# Mutating a minibinder against a RiboL-PSP-HEPN domain protein

The target is a RiboL-PSP-HEPN domain-containing protein from Gammaproteobacteria, and the sequence used may be just one domain of it. The site of interest is formed mostly by helices, with some adjoining loops.

Target sequence: MNSSRYHWQEELEKAKAQGDEAKIKHFSYLLLTYTDEYFENLDKFYTLLPSNGDLTLLVLKGHLLIEQQIRSYVHNHFPNQKALKEVFKDTHSLINAGKAYADPDCTETLALWDCFIKLNSIRNFLAHRLDHTGLQHKIDDFLKVSDRFTSFGPDSDSAYDRMHNAINAIYQKALYLSTVQEKKYREFEEQRT

Starting binder, 63 residues: MTAEEKFFELYDRAIELLDDGVDDDNIEEIKYLLAQMHDIYFFNPGDKIITSGFRSVIARYMS

The two are predicted to dock like this:
């Protein structure tokens, strides 16, 4: 399977062959600004995320992979990260910590954190209950909020495919926060001090 | 303020600085504006107006 970096490099080469200067500059900028860590983790995510039609496994693994990035993001905002290792023991507390750092006036960011909350709720539902009555309602609630983050809006009839697309989209947002966004603003803060 | 309104407020400021010409005095402000626009672009992948605007400002910056 080709790496995610390679796909952007292919788009850049296509743009060069077509003489599309705007796309050349766009993909050049993206390749310049994204980190090796971003691409390495995204490639790992594509390897680890199930594609076998098992919705429970998809949610459990997707939630775990997203939580790892949320944890990294939250911990990166504290100068003494080692002091945090016993503070955020559960996912709900971790997500709320990340949400508390988010700009309260930025609806896109708040919607993302709401997606994390709703996915965590689905994961807990699947992990702790034998009777899954009400699962589809929880999925519908999650997909309603997460829809804004998908680049594709295909009308898939499958709950699995829609969940897979949504989990992919919000994982990429979590990964951007933990590996790209923070680095950009850290560099700016260093210049101001 | 909507995502589009916020984006184009940043965009207008970035274009103003780019029109003045990039120099040692303004490059860091331009980069900061681009970083904020990049966040809005990335978090709104279905918004064609934001996407077009971001590609446009990058084309100016990278020229």
């Amino acid at each position: 399977m080709n790496s995610s970096r390679y796909h952007w490099q292919e788009e850049l080469e296509k743009a060069k062959a077509q003489g599309d200067e705007a796309k050349i500059k766009h993909f050049s900028y993206l390749l310049l600004t994204y980190t090796d860590e971003y691409f390495e983790n995204l490639d790992k995510f594509y390897t680890l995320l199930p594609s076998n039609g098992d919705l429970t496994l998809l949610v459990l693994k997707g939630h775990l992979l997203i939580e790892q990035q949320i944890r990294s993001y939250v911990h990166n905002h504290f100068p003494n990260q080692k002091a945090l290792k016993e503070v955020f023991k559960d996912t709900h507390s971790l997500i709320n910590a990340g949400k508390a750092y988010a700009d309260p006036d930025c609806t896109e960011t708040l919607a993302l954190w709401d997606c994390f909350i709703k996915l965590n709720s689905i994961r807990n539902f699947l992990a702790h209950r034998l009777d899954h009555t009400g699962l589809q309602h929880k999925i519908d609630d999650f997909l309603k909020v997460s829809d804004r983050f998908t680049s594709f809006g295909p009308d898939s009839d499958s709950a699995y495919d829609r969940m897979h697309n949504a989990i992919n989209a919000i994982y990429q947002k979590a990964l951007y926060l933990s590996t790209v966004q923070e680095k950009k603003y850290r560099e700016f803060e260093e210049q101001r001090t | 303020m909507t995502a589009e309104e916020k984006f184009f407020e940043l965009y207008d400021r970035a274009i103003e600085l780019l029109d003045d010409g990039v120099d040692d005095d303004n490059i860091e402000e331009i980069k900061y504006l681009l970083a904020q626009m990049h966040d809005i672009y990335f978090f709104n992948p279905g918004d064609k107006i934001i996407t077009s605007g971001f590609r446009s400002v990058i084309a100016r910056y990278m020229s």

All structures and binding effects here are computed, so treat them as plausible estimates rather than measurements. The starting design has no reliably predicted placement on the target.

## Trial 1: H38→A/D39→Q

The prediction for H38→A/D39→Q is weaker binding than the starting design. These mutations remove an imidazole ring and a negative charge from the binder's second helix. Neither version docks convincingly, so contacts cannot explain the decline, and the starting design stays.

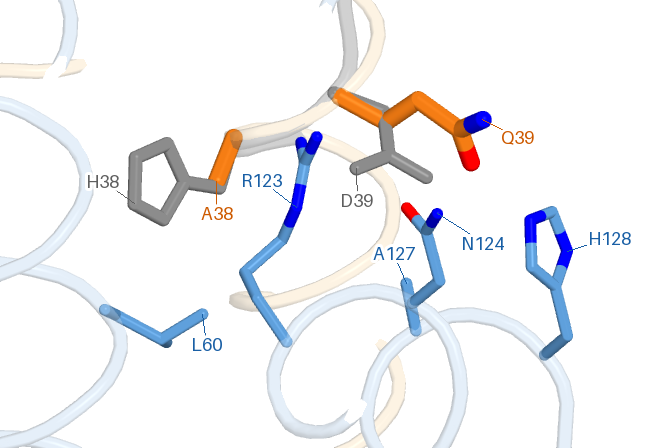
H38→A/D39→Q near target R123, N124 and H128, with the old binder overlaid on the new pose, old side chains gray, new ones orange and target residues blue. These views use one predicted model apiece and draw its polar contacts as dashes; the text goes by what most predictions agree on, which may be fewer bonds.

## Trial 2: A35→F/R55→Y

The A35→F/R55→Y variant is predicted to bind far better than the starting design. A credible pose now emerges. Binder F35, in the second helix, nestles among target T33, V180, Q181, K184, Y185 and F188, while binder Y55, in the third, rests against target H26. A phenyl ring offers much more nonpolar surface than alanine and plausibly anchors the helix, although this trial cannot divide the credit. Both mutations carry forward.

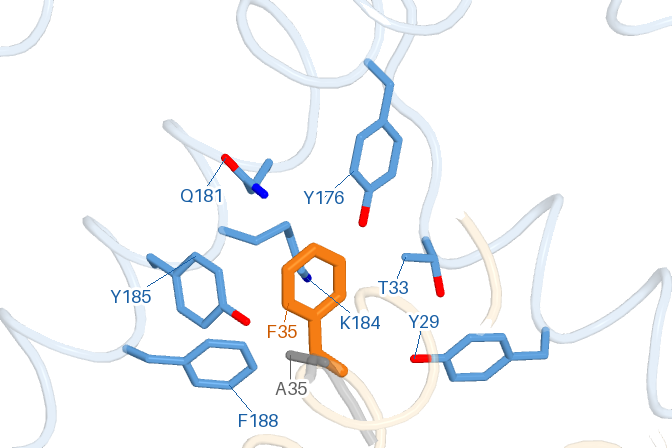
A35→F among target T33, Q181, K184, Y185 and F188.

## Trial 3: E29→A/A59→P

E29→A/A59→P seems to leave predicted affinity about where it was. Alanine gives up binder E29's salt bridge to target R192. In the third helix, P59 retains A59's backbone hydrogen bond to target K25 and adds close contact with it. Either the salt bridge matters little or the changes offset each other. Neither mutation is kept.

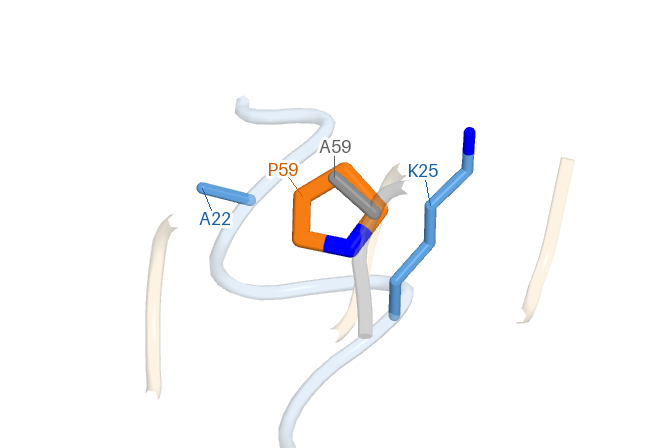
A59→P beside target A22 and K25.

## Trial 4: F54→L/I58→K

With F54→L/I58→K in place, the modelled binder engages the target less well than the best design so far. In the third helix, F54 leans on target Y29, whereas leucine finds no lasting partner. Binder K58 still touches Y29 and hydrogen-bonds to target H26, but loses isoleucine's contact with target K25. Thinner nonpolar coverage of this target helix is a likely cost, and the pair is dropped.

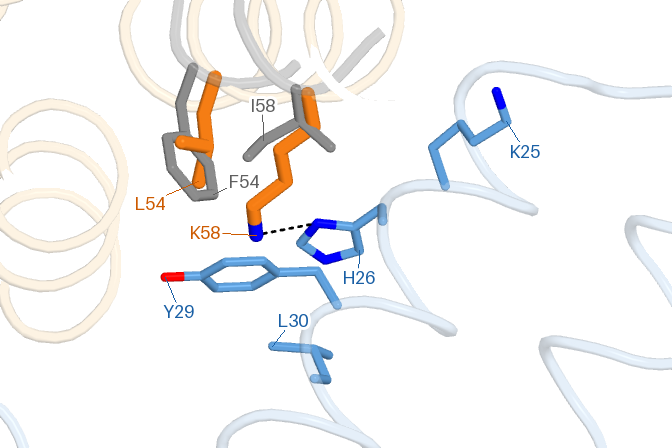
F54→L/I58→K facing target K25, H26, Y29 and L30.

## Trial 5: F42→L/S63→T

The computed verdict on F42→L/S63→T is a loss in binding. Binder F42, in the second helix, lies against target K173 and Y176. Leucine preserves the backbone hydrogen bond to K173 but fits closely only against Y176. The binder's last residue merely grazes target K25 in either form, so the missing ring is the likelier cause. Both mutations are set aside.

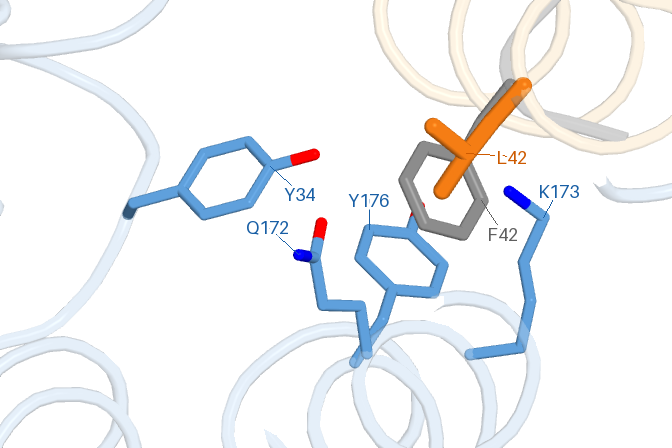
F42→L near target Y34, Q172, K173 and Y176.

## Trial 6: E28→I/Q36→K

According to the prediction, E28→I/Q36→K binds better than the best design so far. Both positions are in the second helix. E28 only brushes target F188 and Q191, while isoleucine settles against Q191, and K36 lies along target Y185 as glutamine did. Elsewhere, binder Y41 gains a hydrogen bond to target H26 and binder Y55 reaches target K23, though binder F42 loses its backbone bond to target K173. A snugger overall fit may explain the gain, and both mutations are kept.

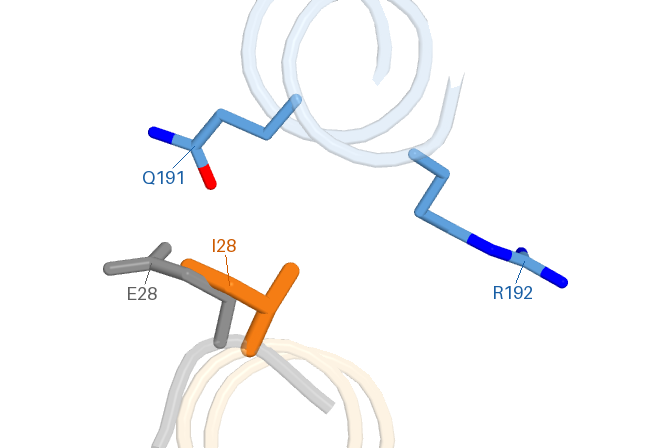
E28→I beside target Q191 and R192.

## Trial 7: K31→Q/H38→F

K31→Q/H38→F is flagged as lowering predicted affinity. Binder position 31 touches target F188 either way. Binder H38 sits among target Y29, Y34 and Y176, hydrogen-bonding to the latter two. Phenylalanine keeps these neighbors and adds target L30, but cannot make those bonds. This spot appears to suit a ring with polar atoms, and the pair is discarded.

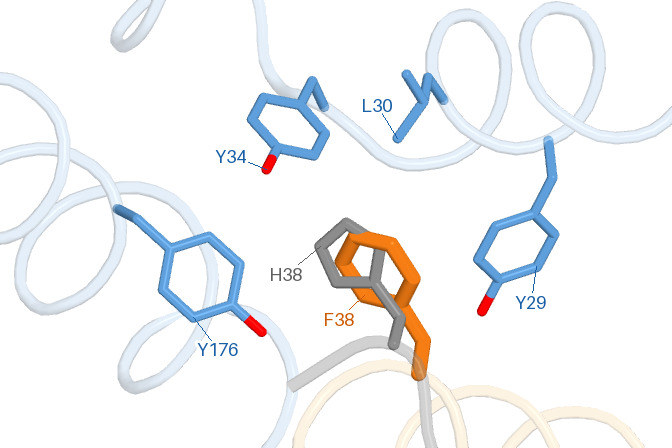
H38→F among target Y29, L30, Y34 and Y176.

## Trial 8: Y11→K/F54→Y

The Y11→K/F54→Y variant is expected to be a worse binder than the best design so far. Position 11, in the binder's first helix, has no persistent target contact before or after. Binder F54 now spans target H26 and Y29, but tyrosine keeps only H26. As with leucine, losing Y29 accompanies a decline, though an effect of K11 on the binder's fold cannot be excluded. Neither mutation is retained.

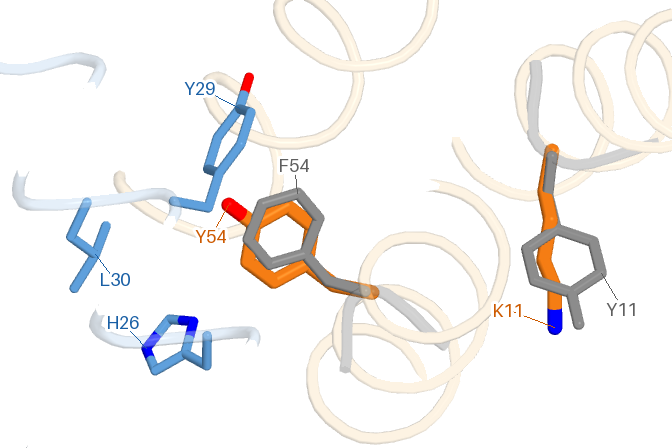
Y11→K/F54→Y, with target H26, Y29 and L30 drawn.

## Trial 9: K6→R/I58→V

K6→R/I58→V appears to enhance affinity in the model. In the first helix, K6 skims target D105 and C106, whereas arginine forms a salt bridge with target E108, a pairing that suits its broad guanidinium group. Binder V58 preserves isoleucine's contacts with target K25 and Y29. Binder L34 also gains contact with target Y29, binder F43 with target F149, and binder N44 hydrogen-bonds to target R148. Either mutation could contribute, and both carry forward.

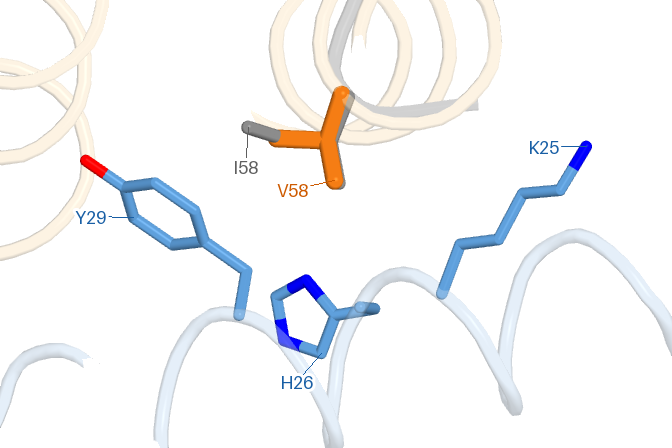
I58→V beside target K25, H26 and Y29.

## Trial 10: D39→F/M62→I

With D39→F/M62→I, predicted engagement is poorer than for the best design so far. Binder D39 hydrogen-bonds to target Y176, Q181 and Y185. Phenylalanine cannot accept those bonds and instead meets target C106, E108 and T109, while binder F35 loses part of its seat. In the third helix, I62 keeps methionine's contact with target K25 but not Y29. The broken polar network probably matters, and the pair is rejected.

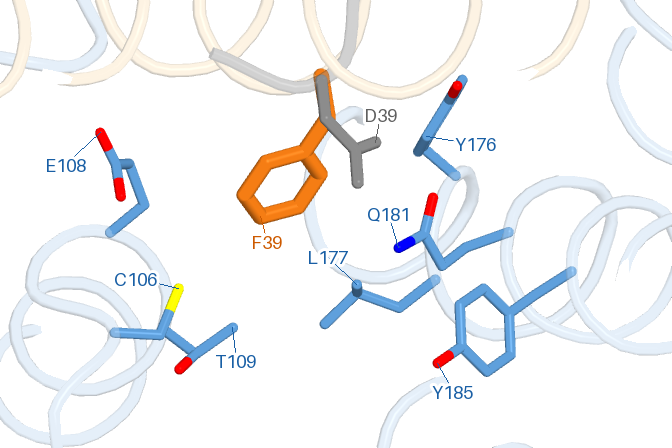
D39→F with target C106, E108, Y176, Q181 and Y185.

## Trial 11: F35→S/P45→I

The modelled result for F35→S/P45→I is a large loss in binding. Of the target residues around binder F35, serine retains only K184, to which it hydrogen-bonds. Binder P45, in the loop after the second helix, touches target F149 and S151, but isoleucine holds neither. Both changes strip away packing, so both may share the blame, and neither is kept.

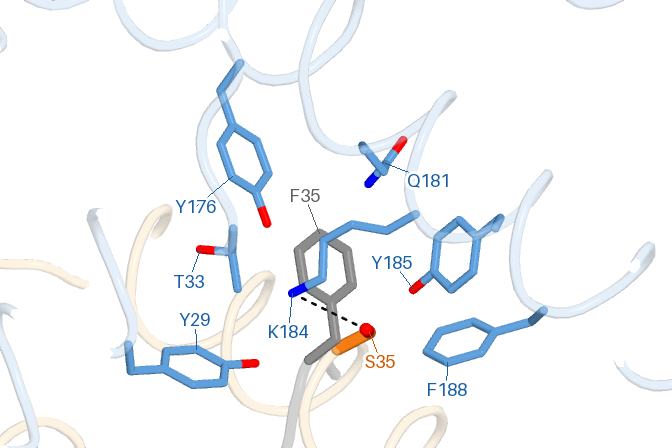
F35→S amid target T33, Y176, K184, Y185 and F188.

## Trial 12: F35→V/M62→D

The prediction has F35→V/M62→D binding far worse than the best design so far. Valine is nonpolar but short, reaching only target K184 and Y185. Binder D62 stays by target K25, adding a backbone hydrogen bond, but loses target Y29. Hydrophobicity alone seems insufficient at position 35, although D62 clouds the comparison. The pair is dropped.

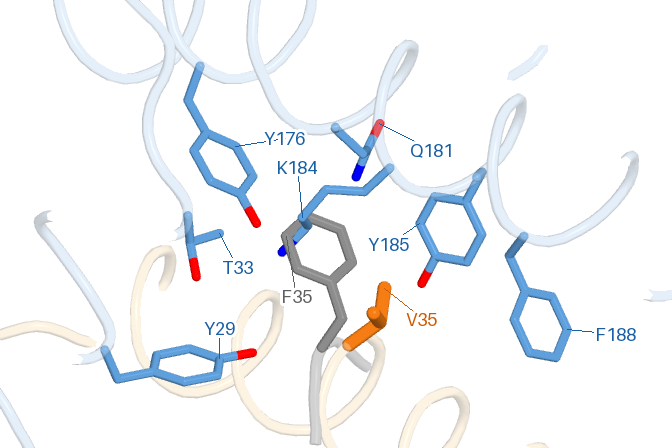
F35→V near target K184, Y185 and F188.

## Trial 13: R6→G/F35→M

For R6→G/F35→M, predicted affinity falls sharply. Glycine removes the salt bridge to target E108. Methionine reaches target K184, Y185 and F188, but not T33, Y176, V180 or Q181, and new salt bridges elsewhere do not compensate. Every replacement of F35 accompanies a large decline, suggesting that its broad ring matters, though each comes with another mutation. R6 and F35 stay.

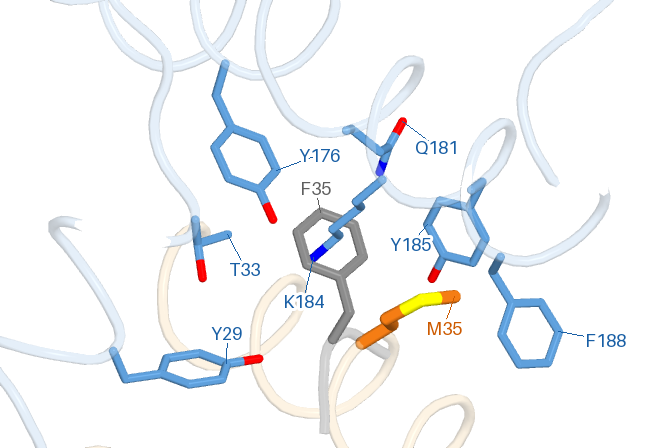
F35→M among target T33, Y176, K184, Y185 and F188.

## Trial 14: D39→E/Y55→R

The D39→E/Y55→R variant is computed to bind about as well as the best design so far. Glutamate retains the negative charge and the hydrogen bonds to target Y176, Q181 and Y185. Binder R55 keeps target H26 but gives up A22 and K23. Since arginine is the starting residue, this hints that F35 mattered more than Y55 in trial 2. The mutations are not adopted.

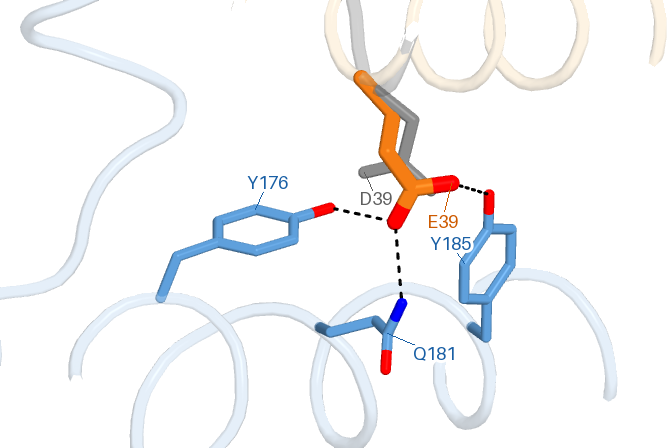
D39→E facing target Y176, Q181 and Y185.

## Trial 15: E29→S/D39→Q

E29→S/D39→Q is predicted to diminish affinity greatly. Serine loses the salt bridge to target R192. Neutral glutamine still hydrogen-bonds to target Q181 and Y185, but no longer to Y176. Losing that salt bridge was tolerated in trial 3, albeit in an earlier design, so position 39 is the stronger suspect, perhaps because a carboxylate is the better acceptor. Neither mutation is kept.

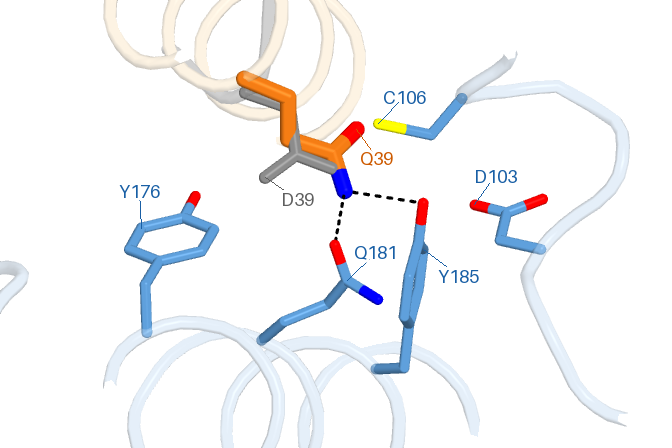
D39→Q with target D103, C106, Y176, Q181 and Y185.

## The final design

The best design overall comes from trial 9 and carries K6→R/E28→I/A35→F/Q36→K/R55→Y/I58→V. It has a confidently modelled interface and is predicted to bind far better than the start.

Final sequence: MTAEERFFELYDRAIELLDDGVDDDNIIEIKYLLFKMHDIYFFNPGDKIITSGFYSVVARYMS

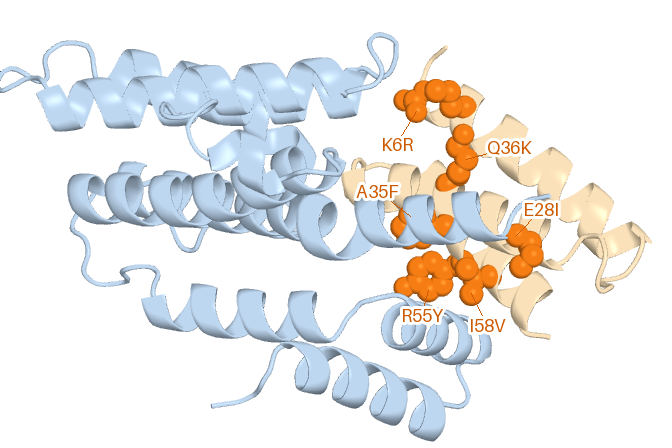
The final complex, with the target pale blue, the binder pale orange and side chains that differ from the start as orange spheres.

## What this target wants from a binder

The predictions favor an interface built on the binder's second helix: phenylalanine at 35 against the target surface from Y176 to F188, histidine at 38 bonding to target Y34 and Y176, and an acidic residue at 39 facing target Y176, Q181 and Y185. Binder F42 and F43 extend the packing over target K173 and Y176.

In the third helix, they favor F54, a branched nonpolar residue at 58 and M62 covering target Y29. Binder R6 near target E108 and I28 near target Q191 may help at the edges, while position 55 looks more tolerant.

Because every trial pairs mutations, these preferences remain inferences. They argue against smaller or more flexible side chains at 35, neutral ones at 39, a purely nonpolar ring at 38, leucine at 42, and changes that pull the third helix's side chains off target Y29.